# Tuning a minibinder against a Lactobacillaceae Tat pathway signal sequence domain protein

The target was a Tat pathway signal sequence domain protein from Lactobacillaceae, possibly just one domain of it. Its binding site spanned several strands and loops, mixing aromatic and polar side chains.

Target sequence: MTLKNSLLIGTTALALGMVSGVSKPVNGQAATFSHYIRSHVWIRTTDGTQGGYHDKTTFTNRTATVRDKYLGTQVWRFYNLRKTNSRTYYANFRTINHGKKYPVKIQLRSKNTIWLVHKHFWHLKGNYTGNSNFGAVIFKRA

Starting sequence of the 76-residue binder: MLSEEVKELIEELKKKARDNGLFVSIDIEEKDDYVKIYFNFSLPDNPSPFVRAEFKVPKNEKAIIELLKKLIKAFD

A model of the two together, with the target as the first chain:
Amino acid sequence: MTLKNSLLIGTTALALGMVSGVSKPVNGQAATFSHYIRSHVWIRTTDGTQGGYHDKTTFTNRTATVRDKYLGTQVWRFYNLRKTNSRTYYANFRTINHGKKYPVKIQLRSKNTIWLVHKHFWHLKGNYTGNSNFGAVIFKRA
Amino acid sequence: MLSEEVKELIEELKKKARDNGLFVSIDIEEKDDYVKIYFNFSLPDNPSPFVRAEFKVPKNEKAIIELLKKLIKAFD
Repeated sequence: MTLKNSLLIGTTALALGMVSGVSKPVNGQAATFSHYIRSHVWIRTTDGTQGGYHDKTTFTNRTATVRDKYLGTQVWRFYNLRKTNSRTYYANFRTINHGKKYPVKIQLRSKNTIWLVHKHFWHLKGNYTGNSNFGAVIFKRA
Repeated sequence: MLSEEVKELIEELKKKARDNGLFVSIDIEEKDDYVKIYFNFSLPDNPSPFVRAEFKVPKNEKAIIELLKKLIKAFD
């Protein structure tokens, strides 16, 4: 990945941005999940009264394979995956084949924690117990 | 074991979630010193929980009501 400024990006699309005024595409940085994310196994830690799910999850360039104990393995597909900084991605994702796409934010919150957050929860804060993760699907590094 | 006010707030939260394209179910685990409340949000086309939000609240109804009101307001 090259994080060059607009002058170093020689693609035709970025050159056109300079003609109409200096701007970078806010949502135009196509991406794949980082090597760090893809090289580790993650555990979905969002536990429930149904026996505490421990869903092993692996990421590829634009997918997450979530091994749901009760509903079987799901492949979540991330479309229009784009990176806004070293820790944060946005995408539209599907959780079932031919299903609806939903806008999500994916954040590497720490070396051991990924949050996946639906658009309606992007600004929400849980605060009753200090470490509330309201609205996030949480993956912990295995 | 839930008061009528808590039940009404839960129904309001379910309605707010549905209006925003999410289904929610709620699980409550009572512990010795606190209550764990899980909010399971799912996408309409996938019954597997998509988002599972976990809260530890004091063992009192006021804390549960305050949490529910904050969650409802978050959909505004």

All structures and binding effects here were computed, not observed in experiments. Each variant was built from, and compared with, the best design so far, called the incumbent. Changes were always to the binder.

## R52H and A63V

The binder's Arg52, in strand 3, lay against target Thr46, Asp47 and Gly48 and hydrogen-bonded to the Asp47 backbone. Ala63, in helix 2, grazed target Tyr128. In the prediction, this variant looked like neither a better nor a worse binder than the incumbent, which stayed.

The pose shifted, His52 kept only Thr46, and Val63 made no steady contact. Binder Glu54 reached target Gly48, perhaps offsetting the losses.

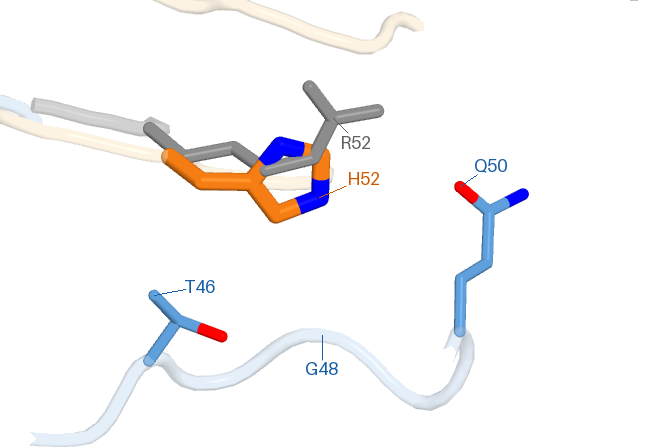
R52H near target Thr46, Gly48 and Gln50, with the old binder laid onto the new pose (old side chain gray, new one orange, target blue). Here and below, any dashes link polar atoms that lie close in one sampled model; the text follows the consensus of the predictions, so the two can differ.

## G21D and F41Q

The binder's loop residue Gly21 had no steady contact, while Phe41, in strand 2, rested on target Phe121 and Phe134. Binding was expected to be stronger than the incumbent's, and both changes were carried forward.

Asp21 formed a salt bridge with target Lys100, and Gln41 retained only Phe121. The charge pairing may have explained the gain, though neither change was tested alone.

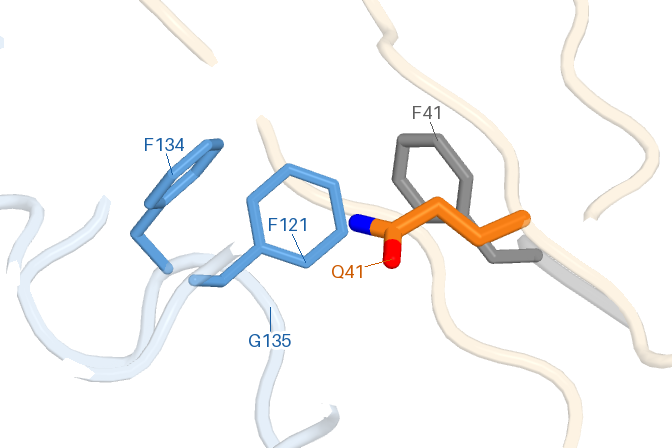
F41Q beside target Phe121, Phe134 and Gly135.

## D21G and N46S

The binder's Asp21 paired with target Lys100, and its loop residue Asn46 hydrogen-bonded to target Gln74 and Thr95 and touched Ile96. Relative to the incumbent, this variant was predicted to bind far worse and was dropped.

No reliable pose emerged. The starting design had docked with Gly21, which cast suspicion on serine, perhaps too short to replace asparagine's bonds.

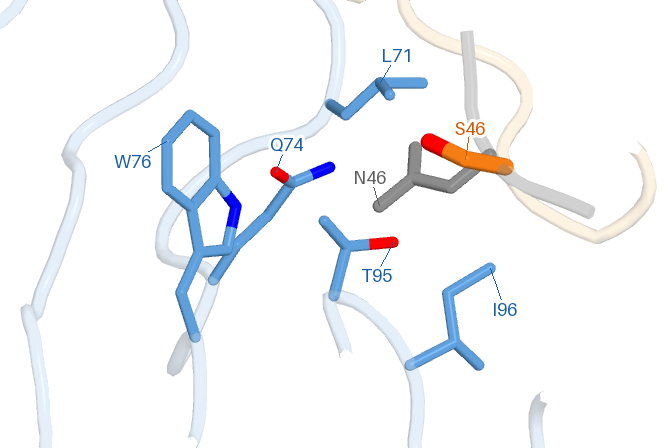
N46S among target Gln74, Thr95 and Ile96.

## P47Q and K70V

The binder's loop residue Pro47 touched target Leu71. Lys70, in helix 2, hydrogen-bonded to target Asn127 and leaned on Tyr128. Modelled binding was worse than the incumbent's, so neither change was kept.

Gln47 bonded to the target backbone at Thr95 and Lys100, but binder Asp45 lost its bonds to Lys100 and Tyr102. Val70 kept only Tyr128. The new hydrogen bonds apparently did not repay those lost.

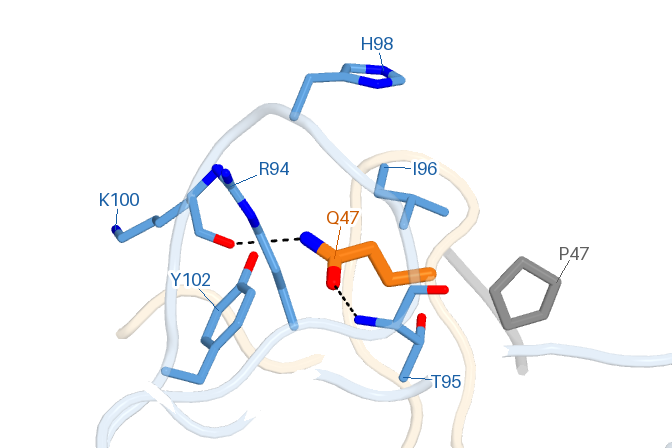
P47Q near target Thr95, Ile96 and Lys100, with the old binder laid onto the new pose.

## F50P and L71I

The binder's Phe50, in strand 3, only brushed target Thr46, Gly48 and Val137, while Leu71, in helix 2, met target Phe134. The computed variant looked like a much worse binder than the incumbent and was discarded.

Its placement was uncertain. Proline lacks a backbone hydrogen-bond donor and may have disturbed the strand, although isoleucine's different branching could also have mattered.

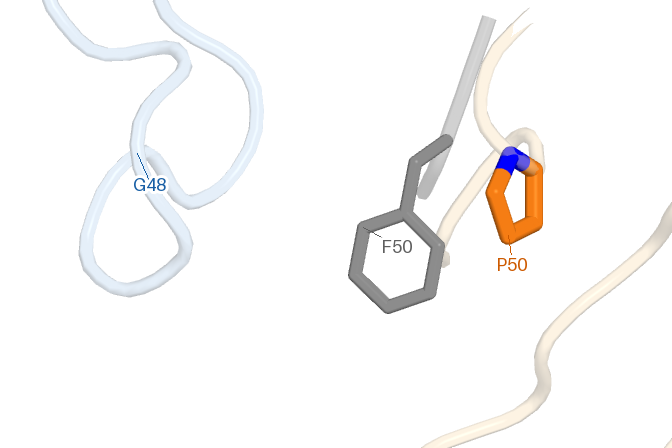
F50P near target Gly48.

## L22W and D45V

The binder's Leu22, in strand 1, sat against target His118 and Phe121. Its loop residue Asp45 touched target Ile96 and hydrogen-bonded to Tyr102 and the Lys100 backbone. Expected binding was far weaker than the incumbent's, and the variant was set aside.

The model found no convincing arrangement. Tryptophan may have crowded the target's rings, and valine's side chain could not accept hydrogen bonds.

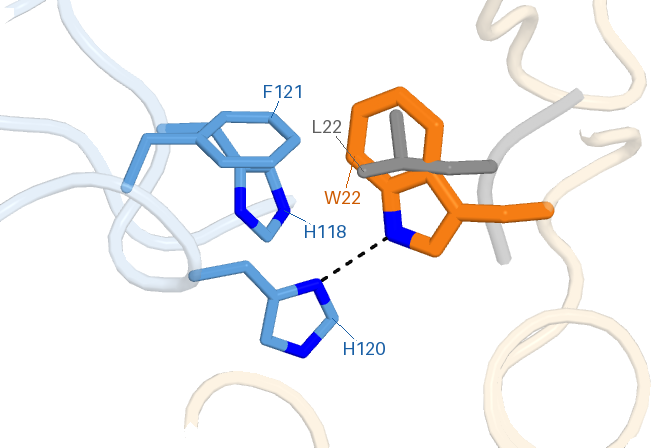
L22W beside target His118, His120 and Phe121.

## N20D and N46R

The binder's Asn20, in helix 1, touched target His120, and Asn46 bonded to target Gln74 and Thr95. Against the incumbent, these changes were predicted to weaken binding greatly and were not kept.

There was no dependable complex to inspect. Both introduced charge, and arginine was plausibly too long for asparagine's place.

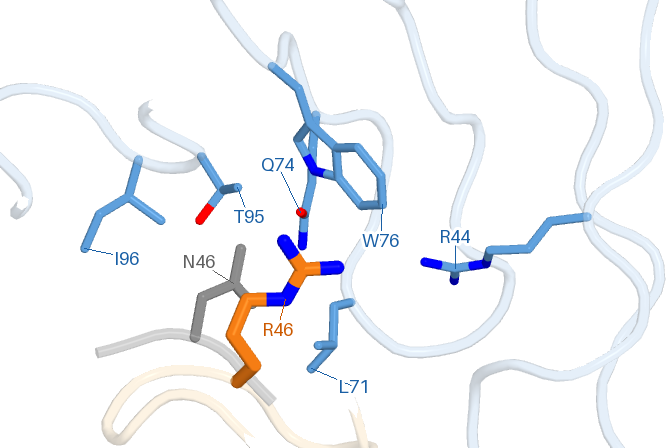
N46R near target Gln74, Thr95 and Ile96, with the variant laid onto the earlier design's pose.

## E54W and K56M

In the binder's strand 3, Glu54 skimmed target Thr129 and Asn131, and Lys56 skimmed Thr129 and Gly130. Computed binding was on par with that of the incumbent, which remained.

Trp54 settled against Gly130, and Met56 touched Thr129 and made a backbone-to-backbone hydrogen bond with it. This small, polar stretch probably offered hydrophobic side chains little to bury.

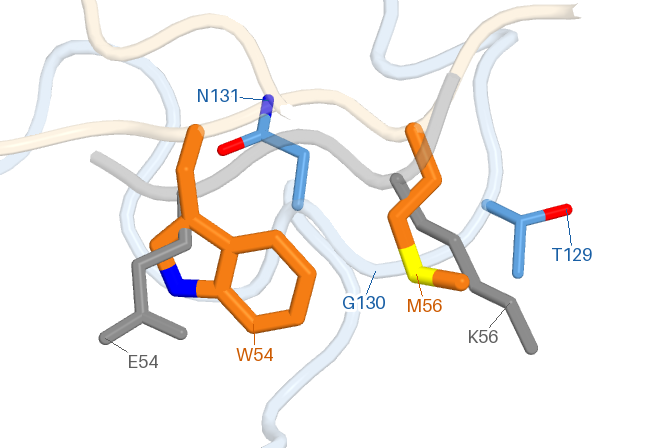
E54W and K56M along target Thr129, Gly130 and Asn131.

## L43V and A74V

The binder's Leu43, in strand 2, contacted target Phe93 and Tyr102. Ala74, in helix 2, contacted target Phe121 and Leu124. In the model, this variant looked like a far worse binder than the incumbent and was dropped.

It could not be placed with confidence. Valine may have been too short at position 43, too bulky at 74, or both.

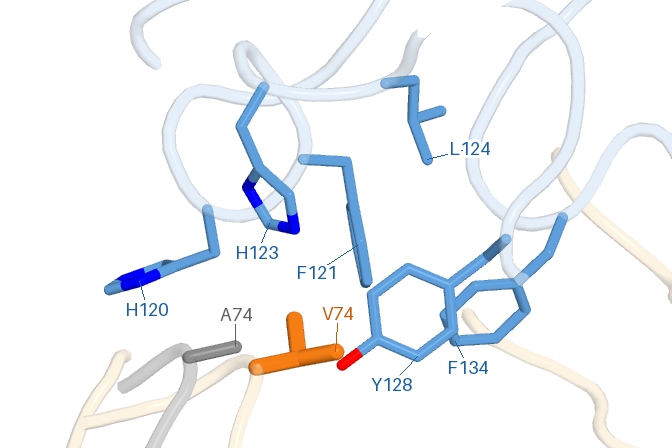
A74V near target Phe121, Leu124 and Phe134.

## N46A and F75L

The binder's Asn46 bonded to target Gln74 and Thr95, while Phe75, in helix 2, lay on target His120 and Phe121. Binding was expected to fall well below the incumbent's, so neither change was retained.

No pose was trustworthy. Serine, arginine and alanine at position 46 had now all accompanied large predicted losses, suggesting a need for asparagine's reach and amide, though each came with another change.

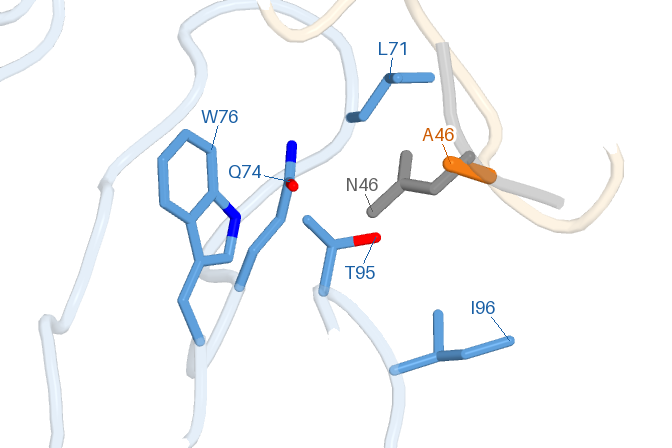
N46A among target Gln74, Thr95 and Ile96.

## D45V and F75E

The binder's Asp45 bonded to target Lys100 and Tyr102, and Phe75 covered target His120 and Phe121. Relative to the incumbent, the variant was predicted to bind much worse and was rejected.

The docking was unresolved. Putting a hydrophobic group among hydrogen-bond partners and a charge against aromatic rings could each have been costly.

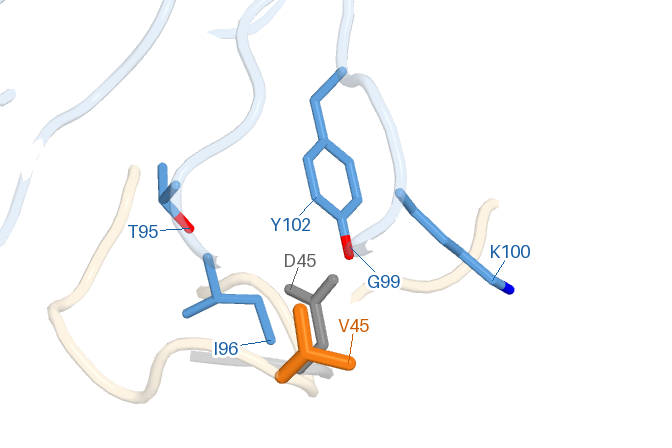
D45V near target Ile96, Lys100 and Tyr102, with the variant laid onto the earlier design's pose.

## D45F and E54M

The binder's Asp45 hydrogen-bonded to target Lys100 and Tyr102, whereas Glu54 only grazed target Thr129 and Asn131. Modelled binding was far worse than that of the incumbent, which stayed.

No credible pose resulted. Position 54 had already tolerated tryptophan, so the loss of aspartate's bonds seemed the likelier cause.

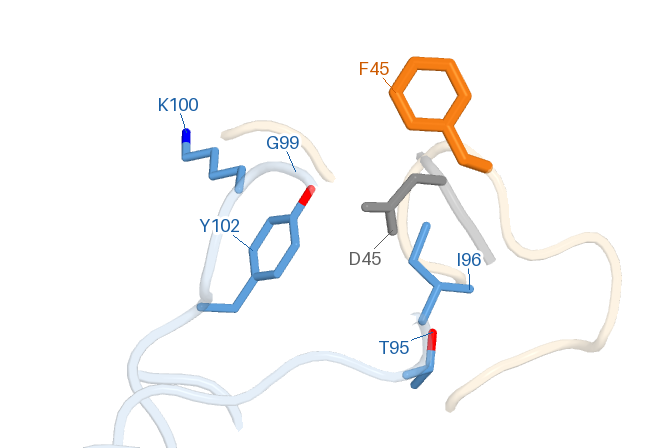
D45F beside target Ile96, Lys100 and Tyr102.

## P44A

The binder's loop residue Pro44 rested on target Tyr102. In the prediction, the P44A variant looked like a better binder than the incumbent and replaced it.

Ala44 hardly met Tyr102, but binder Leu22 now touched that tyrosine and Asp21 gained a backbone hydrogen bond to it. Removing proline's rigid ring may have let these residues approach. With only one change made, the credit belonged to P44A.

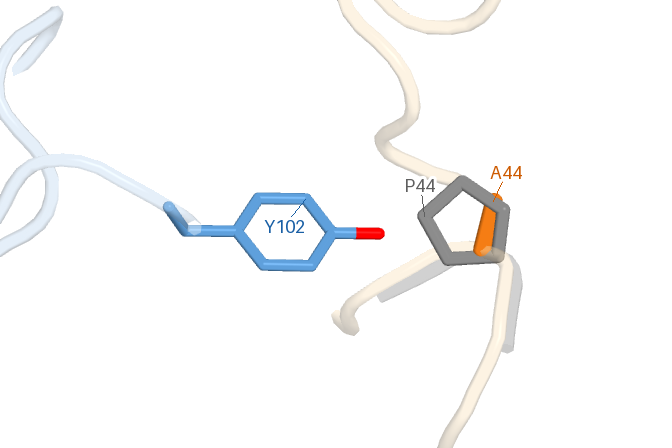
P44A beside target Tyr102.

## P49V and A53N

The binder's loop residue Pro49 touched target Trp76 and Phe93, and Ala53, in strand 3, touched target Phe134. Binding was expected to be stronger than the incumbent's, and both changes were adopted.

Val49 met Trp76 and Thr95. Asn53 kept Phe134 and hydrogen-bonded to target Asn131 and the Gly135 backbone. These gains apparently outweighed binder Ser48's lost bonds to target Arg44 and Asp68.

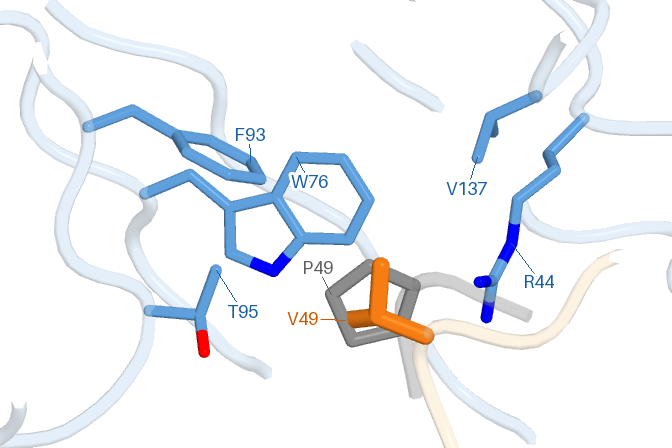
P49V among target Trp76, Phe93 and Thr95.

## V51S and E66N

The binder's Val51, in strand 3, contacted target Thr46, Gly135, Ala136 and Val137. Glu66, in helix 2, had no steady partner. Relative to the incumbent, this variant was predicted to bind better, and it took over.

Ser51 kept Gly135 and Ala136, while Asn66 remained unengaged. Binder Arg52 gained a backbone-to-backbone bond with Gly135, and binder Phe39 and Leu71 reached target Leu124. The smaller serine possibly let the backbones close up, though its effect was not isolated.

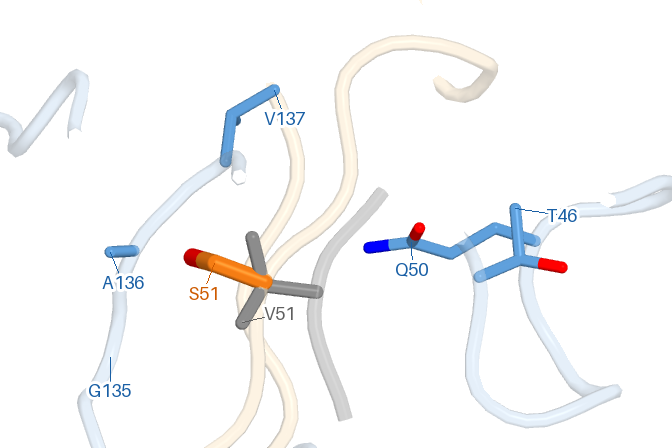
V51S near target Gly135, Ala136 and Val137.

## K36V and D45V

The binder's Lys36, in strand 2, lay on target Tyr128, and Asp45 still bonded to target Lys100 and Tyr102. Computed binding was far worse than the incumbent's, so the variant was discarded.

The pose moved, Val36 lost steady contact, and Val45 touched Tyr102 without hydrogen bonds. Binder Asp21 and Leu22 lost their hold on Tyr102, although Asp21 regained its salt bridge to Lys100. Asp45 may thus have anchored its neighbors too.

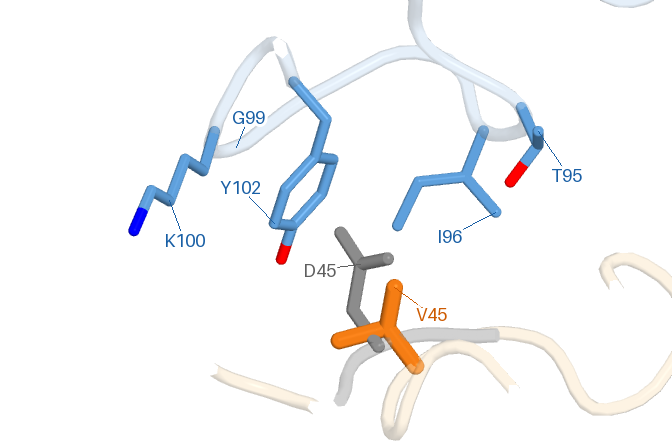
D45V beside target Ile96, Lys100 and Tyr102.

## S48R and K59Y

The binder's loop residue Ser48 hydrogen-bonded to target Gln74 and, through its backbone, Arg44. Lys59, in another loop, had no steady contact. The modelled variant looked like a worse binder than the incumbent and was not kept.

Arg48 gave up Gln74, formed a salt bridge with target Asp68 and touched target Tyr53, Tyr70 and Leu71. Tyr59 found no partner. The binder's Arg52 lost its bond to Gly135, and its Phe39 and Leu71 left Leu124, suggesting that arginine's local gains disturbed the wider fit.

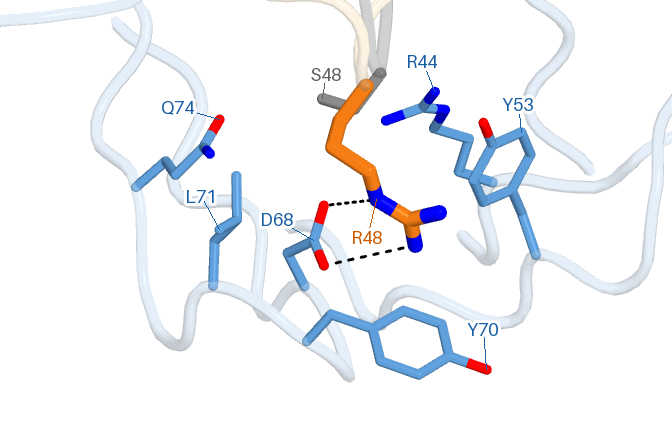
S48R among target Arg44, Tyr53, Asp68 and Gln74.

## What the predictions favored

The best design carried G21D, F41Q, P44A, P49V, V51S, A53N and E66N. It had a confidently modelled interface and was predicted to bind far better than the start.

Final sequence: MLSEEVKELIEELKKKARDNDLFVSIDIEEKDDYVKIYFNQSLADNPSVFSRNEFKVPKNEKAIINLLKKLIKAFD

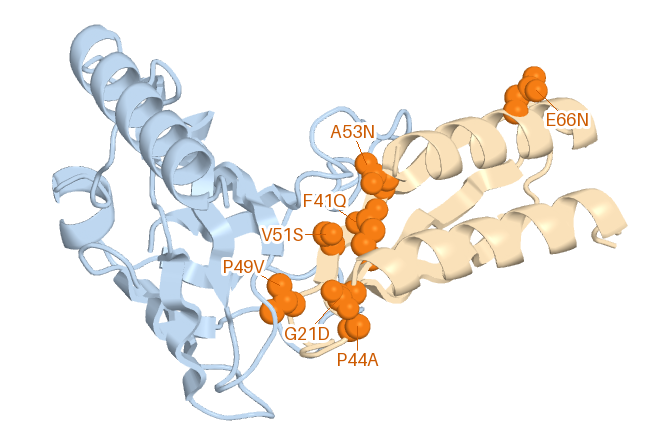
The whole final complex, with the target pale blue, the binder pale orange and side chains differing from the start as orange spheres.

The predictions most consistently favored keeping two short polar binder residues: Asp45 for target Tyr102 and the Lys100 backbone, and Asn46 for target Gln74 and Thr95. Nearby, they favored alanine over proline at binder position 44 and, less certainly, aspartate at 21 facing Lys100.

The target's aromatic patches appeared to suit closely fitted hydrophobic side chains: binder Leu22 and Phe75 at Phe121, Leu43 at Phe93 and Tyr102, and Val49 at Trp76. Small residues at binder positions 48, 51 and 74 belonged to the preferred fit, as did backbone bonding to target Gly135.

The predictions argued against hydrophobic residues at binder position 45, replacing Asn46, and probably proline within strand 3. Since most changes came in pairs, these remained inferences. New contacts were no guarantee of a predicted gain, especially when established hydrogen bonds were lost in exchange.